# Substitutions in a minibinder against a bacterial GyrI-like protein

The target is a bacterial GyrI-like small molecule binding domain-containing protein.

Target sequence: METKITKSTQVLCATEYLTVQEIGERGEKLCTNIIEEIDKYKLSIVGPWTFVSYGRDGNYDTRFKHEYCVPVENIENYKGIFQIKTLQEIECAFITYQGDLSEENFGGKGYSPLVDSIIKSGRNFTGESREVYHKWVSPESQDNIIEIQFGIK

Starting binder sequence: MKEAAEILRRLVEASERGDDEEHERLVGELERLAEEAEDRDEKGIAEFLAALLKKQKDPQVIRQLLKQVENGEKEQLLLQRDAYFSGFYRFR

Computed backbone of the complex, before any changes:
């Protein structure tokens, strides 16, 4: 099991309370709007997109907090509709996954091995999870590179 | 959660001796427990245990889950459920 303490990071953030089915649809629209505001206010993107979830479960009806975040600099004149905040450092267990977003691959080769290793270790989950999109092409692409992180304590 | 703990103790023993047939039967007992549960949290925990243990046979993992059940760690069991299912309900 690999663990690390993440870096404290300044982000431009859109917060939603949504169900698992809404993540993609709302995410495409929100991330497009975030990029437009970054261009409008001349912010600098300085790191990979990071999606943060709290309380996401296997229930399609559960609404949970989900944050669409991108690390930014040059924020002095930002007057837009999204939030400037700091993603705090956390201790996390993580795995870097390459591939498509199918249940068999993303779930079965990314999430499952990571969760199994954390349970085996006896460490406790904090309830925070993150996906760091080091490379994003499309849901069907074998070239995506996504770091999956679970907060541990 | 007494019933879940008893099933998990037997799952540890079956896994230690490599008894896959007994392991599968005990996972079936967890599935029945989930179907019969009236409490929402206990139902969710039983569903999670059944789903994970259908594929996971490592006695060390089962022992950690047993410890949590015996200690009444419902919040941790539900967080583990959340983490486990996070990768399977992405649209696509």
């Amino acid at each position: 099991m690999e663990t690390k303490i993440t870096k404290s990071t300044q982000v431009l953030c859109a917060t939603e309370y949504l169900t698992v089915q809404e993540i993609g649809e709302r995410g495409e629209k929100l991330c497009t709007n975030i990029i437009e505001e970054i261009d409008k206010y001349k912010l600098s993107i300085v790191g990979p997109w990071t999606f943060v979830s709290y309380g996401r479960d296997g229930n399609y009806d559960t609404r949970f907090k989900h944050e669409y975040c991108v690390p930014v600099e040059n924020i002095e004149n930002y007057k837009g509709i999204f939030q400037i905040k700091t993603l705090q450092e956390i201790e996390c267990a993580f795995i870097t996954y390459q591939g498509d977003l199918s249940e068999e691959n993303f779930g079965g080769k990314g999430y499952s091995p990571l969760v199994d290793s954390i349970i085996k270790s006896g460490r406790n989950f904090t309830g925070e999870s993150r996906e760091v999109y080091h490379k994003w092409v499309s849901p069907e692409s074998q070239d995506n590179i996504i770091e999956i992180q679970f907060g541990i304590k | 959660m007494k019933e879940a703990a008893e099933i998990l103790r037997r799952l540890v023993e079956a896994s230690e001796r490599g008894d896959d047939e007994e392991h599968e039967r005990l996972v079936g007992e967890l599935e029945r427990l989930a179907e019969e549960a009236e409490d929402r949290d206990e139902k969710g925990i039983a569903e999670f245990l059944a789903a994970l243990l259908k594929k996971q046979k490592d006695p060390q993992v089962i022992r950690q889950l047993l410890k949590q059940v015996e200690n009444g760690e419902k919040e941790q069991l539900l967080l583990q459920r959340d983490a486990y299912f996070s990768g399977f309900y992405r649209f696509r």

All structures and changes in binding described here are computed predictions, not measurements.

## 1. L79Q+G87N

The starting binder is the first template. In its fifth helix, Leu79 rests against target Phe125 and Gly127, while Gly87 grazes target Glu103, Gly107 and Tyr111. The design is far less likely to bind, by the model. No reliable placement emerges, so the new contacts are unknown. Lost hydrophobic packing at 79, crowding at 87 or both could be responsible.

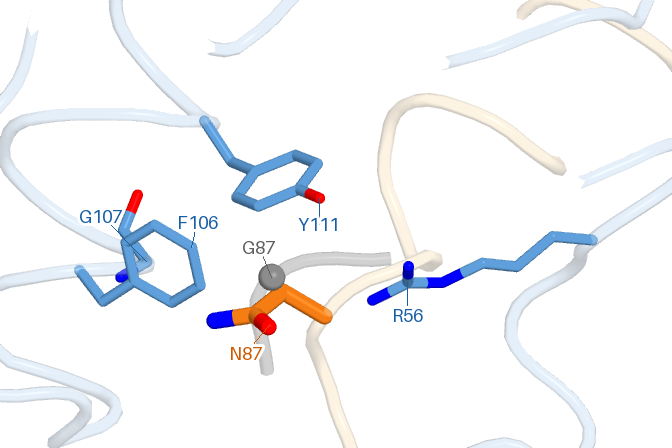
G87N near target Arg56, Phe106, Gly107 and Tyr111, with the old side chain gray, the new one orange and target residues blue. Here and below, any dashes link polar atoms that lie close in one sampled model; a bond that most other predictions lack is treated as absent in the text.

## 2. D82E+S86A

In the same helix, Asp82 lies against the like-charged target Asp57, and Ser86 contacts target Arg56 and Tyr111, with a backbone hydrogen bond to the arginine. Predicted affinity is essentially unchanged, and the template stays. Glu82 lies against target Gly55, Ala86 keeps only Tyr111, and binder Phe91 reaches target Leu101. Reduced repulsion may offset the lost bond.

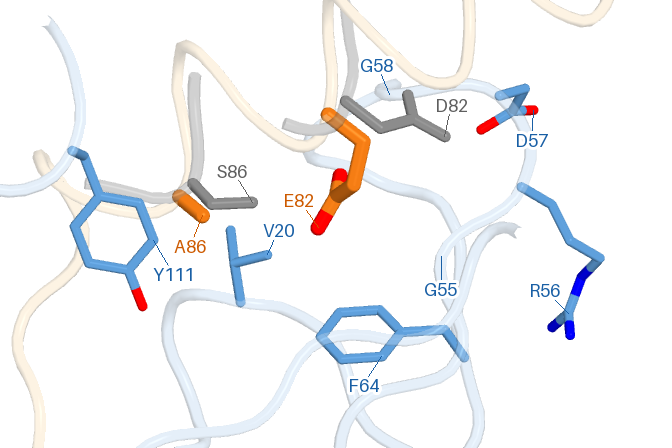
D82E+S86A near target Gly55, Arg56, Asp57 and Tyr111.

## 3. Q56K+S86A

The binder's loop residue Gln56 hydrogen-bonds to target Asp116, and Ser86 touches target Arg56 and Tyr111. This pair is expected to give a weaker binder and is dropped. Lys56 forms a salt bridge with Asp116, while Ala86 retains the serine's contacts. Suspicion falls on the lysine, although neither substitution is tested alone. An exposed salt bridge need not outperform a neutral hydrogen bond.

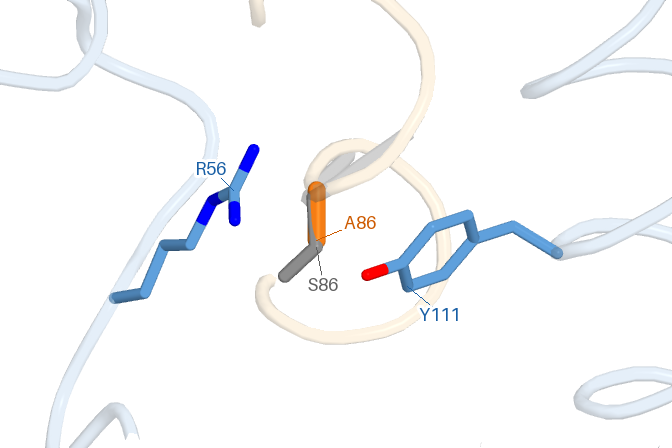
S86A beside target Arg56 and Tyr111.

## 4. Q64F+Q80E

Gln64, in the binder's fourth helix, lies against target Ile119, Lys120 and Gly122; Gln80, in the fifth, meets target Ile119 and Phe125. The modelled interface deteriorates sharply. The binder shifts, leaving Phe64 with only Gly122 and Glu80 with only Phe125. Binder Gln56, Asp58 and Gln60 also lose their hold on target Asp116 and Lys120. Either the bulky ring or a charge beside hydrophobic residues could displace it.

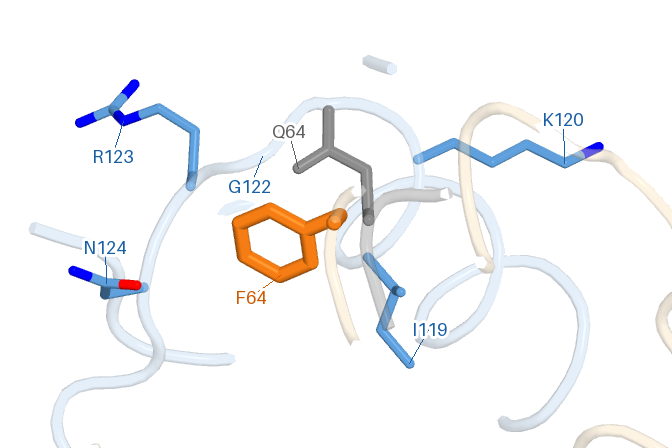
Q64F near target Ile119, Lys120 and Gly122.

## 5. Q80R+Y89A

Binder Gln80 contacts target Ile119 and Phe125, and Tyr89, further along the helix, contacts target Val20 and Gly58. Predicted affinity is much lower. Arg80 hydrogen-bonds to the backbone of target Arg123 and keeps Phe125, while Ala89 touches target Val20 and Tyr60. Binder Gln56, Asp58 and Gln60 again lose their contacts. Both designs with a charge at 80 share this loss, which suggests a cause without isolating it.

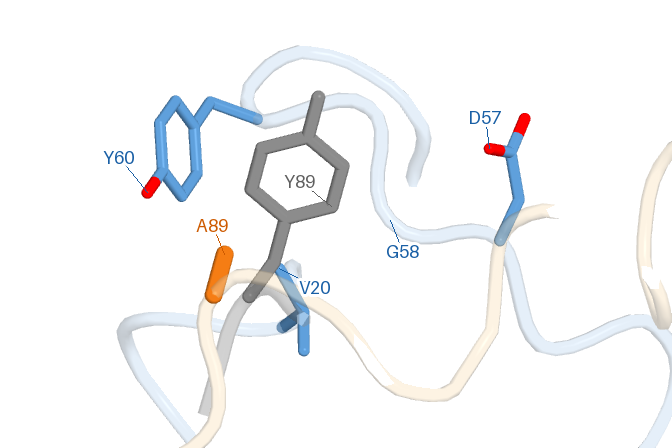
Y89A near target Val20, Asp57, Gly58 and Tyr60.

## 6. G87A

This substitution adds one methyl group where binder Gly87 skims target Glu103, Gly107 and Tyr111. By the model, the design is less likely to bind. Ala87 presses against Tyr111 and binder Ala83 gains target Val115, but binder Leu79 loses target Gly127. Alanine normally stabilizes a helix relative to glycine, so the likely problem is space: even a methyl may disturb how the helix sits.

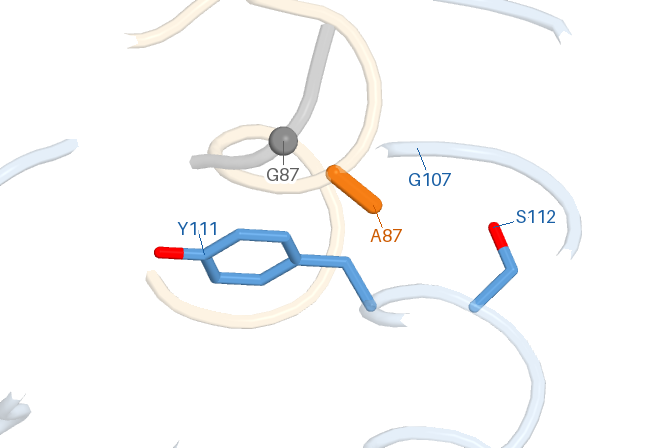
G87A beside target Gly107, Tyr111 and Ser112.

## 7. L79N+F91H

Binder Leu79 covers target Phe125 and Gly127, whereas Phe91, in the binder's tail, only brushes target Ile23. The design is expected to be a much weaker binder. Asn79 scarcely reaches Phe125, His91 makes glancing contact with target Ile23 and Gly24, and binder Tyr89 loses target Gly58. The leucine has more packing to lose, making its replacement the likelier cause.

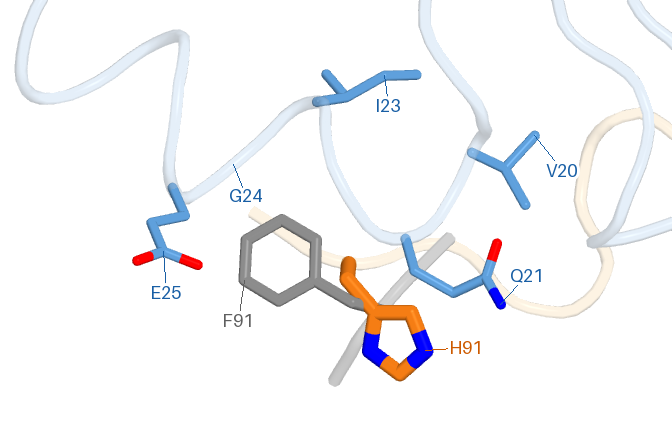
F91H near target Val20, Ile23 and Gly24.

## 8. D82R

Here the charge of binder Asp82, next to target Asp57, is reversed. Predicted affinity stays about level, and the starting binder remains the template. Arg82 forms a salt bridge with Asp57 and a hydrogen bond to the backbone of target Gly55. These attractive contacts bring no clear gain, perhaps because immobilizing and desolvating a long side chain has its own cost.

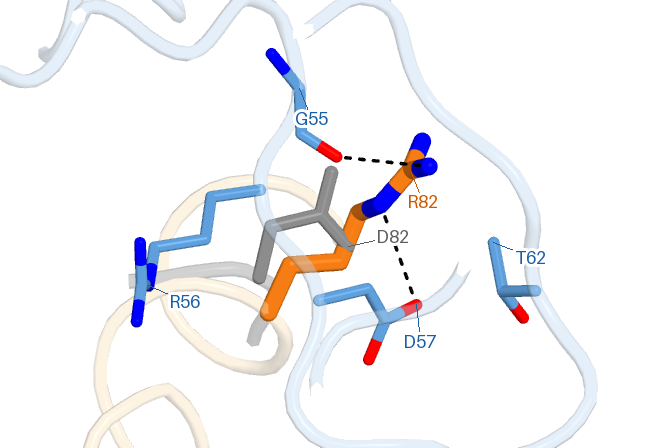
D82R near target Gly55, Arg56 and Asp57.

## 9. L79S+F88Y

In the binder's fifth helix, Leu79 contacts target Phe125 and Gly127, and Phe88 lies against target Glu103 and Gly107. The modelled interface deteriorates greatly. Tyr88 keeps Glu103 and hydrogen-bonds to target Ser112, but Ser79 hardly meets Phe125. Binder Gln76 trades its hydrogen bond to the Phe125 backbone for one to target Asn124. Every polar replacement of Leu79 has accompanied a large predicted loss, though always alongside another substitution.

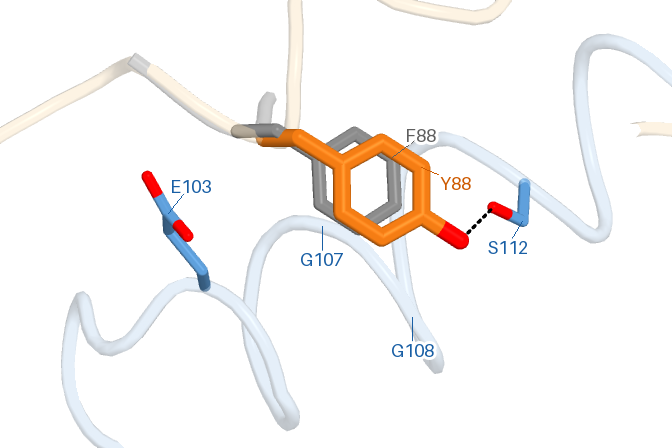
F88Y near target Glu103, Gly107, Gly108 and Ser112.

## 10. D58Q

The binder's loop residue Asp58 forms a salt bridge with target Lys120. With glutamine there, predicted affinity is lower. Gln58 still hydrogen-bonds to the lysine, so the missing negative charge is the likely explanation.

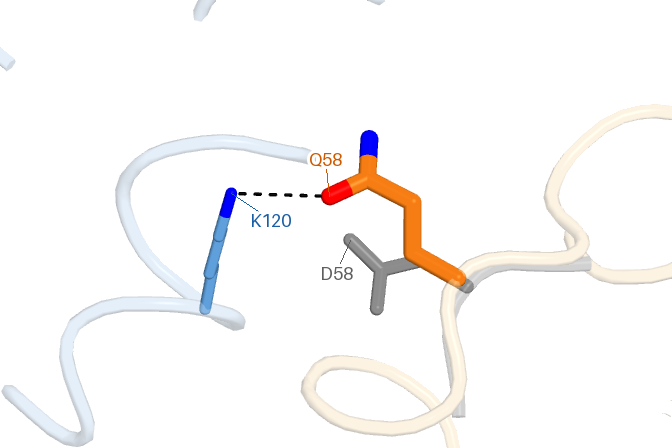
D58Q beside target Lys120.

## 11. R17A+F91K

Arg17, in the binder's first helix, has no persistent target contact, and binder Phe91 only grazes target Ile23. The design is more likely to bind, by the model, and becomes the template. Ala17 remains out of steady contact and Lys91 still just brushes Ile23. The contacts do not explain the gain, and neither substitution can be credited separately.

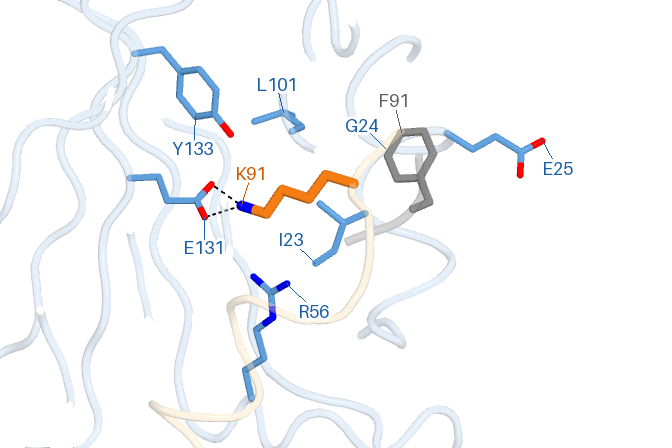
F91K near target Ile23, Gly24, Glu25 and Glu131.

## 12. D58Q

On the new template, glutamine again replaces binder Asp58, the salt-bridge partner of target Lys120. This design is expected to be a far weaker binder. Gln58 hydrogen-bonds to the lysine and binder Gln60 to its backbone, but binder Gln64 loses contact with it. A predicted loss on two templates strengthens the inference that Lys120 favors a charged partner.

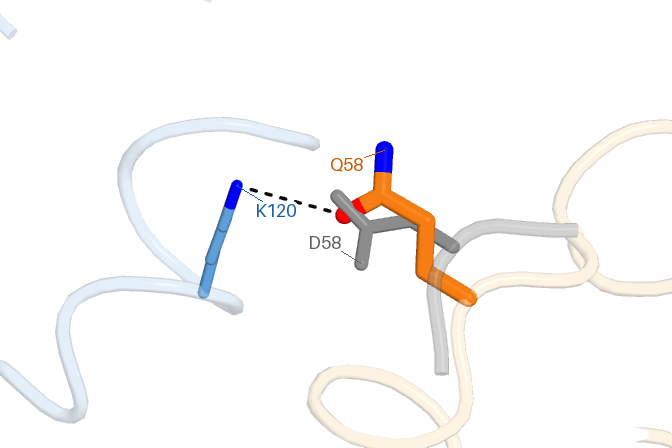
D58Q beside target Lys120.

## 13. A83M

Ala83, in the binder's fifth helix, sits against target Phe125 and Phe150. With methionine, predicted affinity is much lower. Met83 keeps both rings and adds target Gly127, while binder Tyr84 gains target Ser112 and Val115. More contact is not necessarily better packing: the site is hydrophobic but probably too shallow for a long side chain.

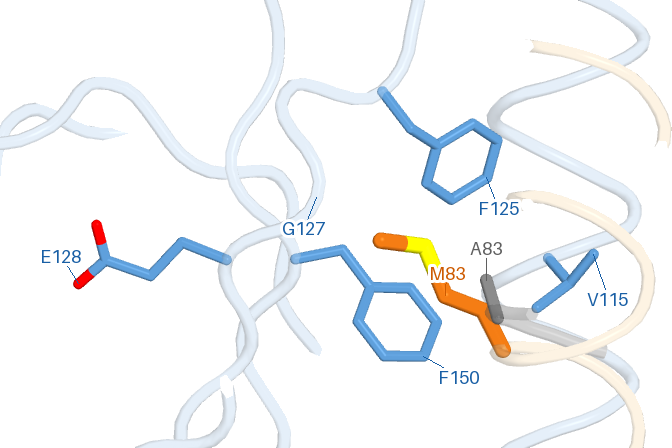
A83M near target Val115, Phe125, Gly127 and Phe150.

## 14. V61L

Val61, in the binder's fourth helix, leans on target Lys120. The design is about as likely to bind, by the model, and the template is retained. Leu61 contacts target Asp116 instead. Binder Asp58 gains packing against Lys120 and binder Ala83 against target Val115, while backbone hydrogen bonds to target Arg56 and Gly107 disappear. These changes may roughly cancel.

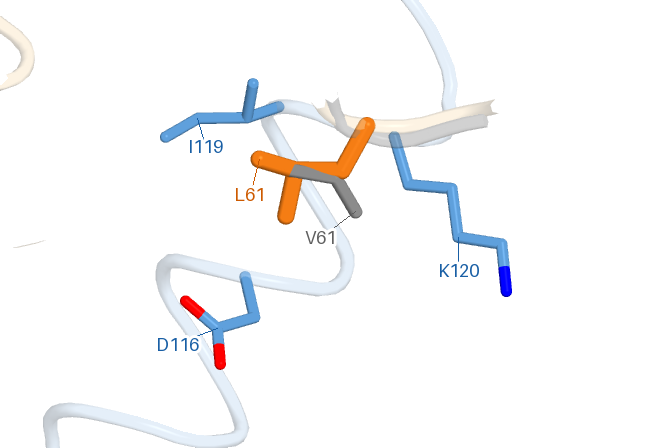
V61L near target Asp116, Ile119 and Lys120.

## 15. D82G

This substitution removes the side chain of binder Asp82, which abuts the negative target Asp57. The modelled interface improves, making this design the template. Gly82 only skims target Arg56, Asp57 and Gly58, but other binder residues engage: Arg81 hydrogen-bonds to the Asp57 backbone, Leu79 reaches target Gly55, and Arg40 forms a salt bridge with target Asp61. Binder Ser86 loses Arg56, and Tyr89 loses Gly58.

Charge relief alone is an unlikely explanation, since arginine at 82 brings no clear gain and neither does the design containing glutamate. Glycine probably makes room for the target loop to settle against the helix.

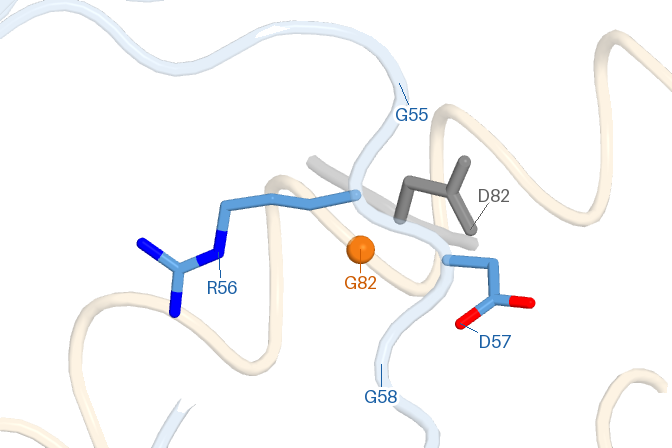
D82G beside target Gly55, Arg56, Asp57 and Gly58.

## 16. Q64N+Y89E

In this template, binder Gln64 lies against target Ile119 and Lys120, and binder Tyr89 against target Tyr60. Predicted affinity is higher, and both substitutions enter the template. Asn64 hydrogen-bonds to the backbone of Ile119 and Lys120, while Glu89 forms a salt bridge with target Arg56. The shorter amide seems suited to capping the end of the target helix, which the earlier phenylalanine cannot do. Either new interaction could account for the gain.

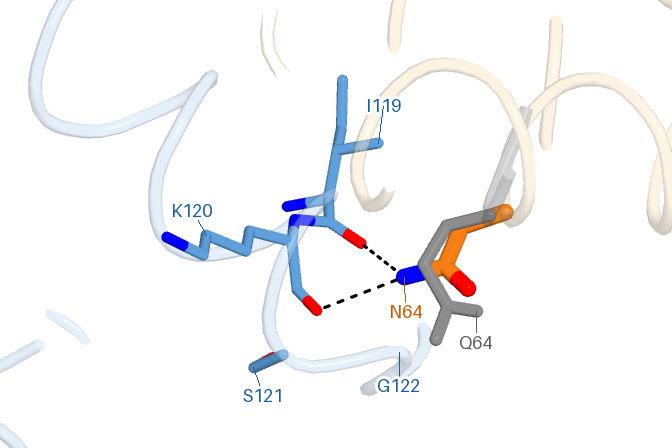
Q64N near target Ile119, Lys120, Ser121 and Gly122.

## 17. F88Y

Binder Phe88, lying against target Glu103 and Gly107, now receives a hydroxyl as the only change. The modelled interface holds steady, and the template stays. Tyr88 keeps both contacts and hydrogen-bonds to target Ser112 and the backbone of target Gly108, perhaps just repaying the cost of desolvation. This tolerance points to L79S as the main liability in design 9, although the templates differ.

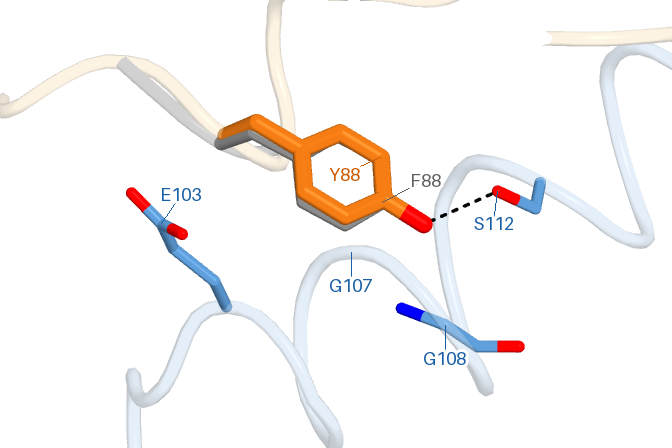
F88Y near target Glu103, Gly107, Gly108 and Ser112.

## The resulting binder

The best overall is design 16, carrying R17A+Q64N+D82G+Y89E+F91K. It has a confidently modelled interface and is expected to be a much stronger binder than the starting sequence.

Final sequence: MKEAAEILRRLVEASEAGDDEEHERLVGELERLAEEAEDRDEKGIAEFLAALLKKQKDPQVIRNLLKQVENGEKEQLLLQRGAYFSGFERKR

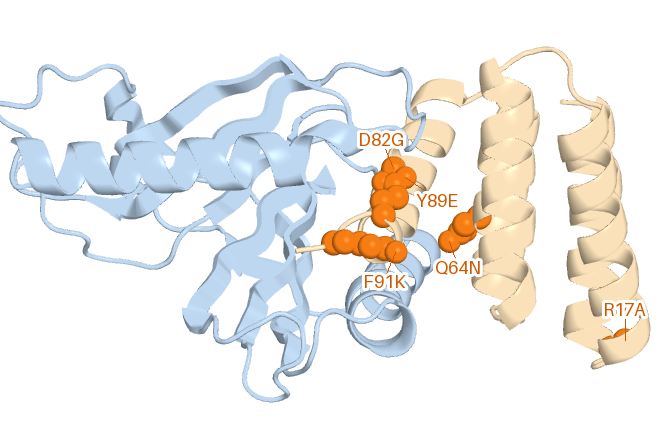
The whole final complex, with the target pale blue, the binder pale orange and side chains that differ from the start as orange spheres.

## What this target wants from a binder

The predictions favor a closely fitted helix across target Ile119, Phe125 and Phe150. On the binder, that means hydrophobic leucine at 79, small alanine at 83 and probably neutral glutamine at 80. Glycine is preferred at 87, against the target helix bearing Gly107 and Tyr111, and at 82, against the loop around target Asp57. Binder position 88 accepts phenylalanine or tyrosine, and 61 valine or leucine.

Around this core, the clearest polar preference is binder Asp58 opposite target Lys120. The best design also pairs binder Gln56 with target Asp116, Asn64 with the end of that target helix, and Glu89 with target Arg56, though their individual contributions are unresolved. Binder Arg81 engages the target loop backbone, while binder Arg40 and Arg90 form salt bridges with target Asp61 and Glu131, respectively; none of these three is varied.

The predictions argue against neutralizing binder position 58 or enlarging 83 and 87. Less certainly, because those substitutions come in pairs, they disfavor polar residues at 79, charges at 80, a bulky ring at 64 and lysine at 56. An added hydrogen bond or salt bridge does not by itself ensure higher predicted affinity.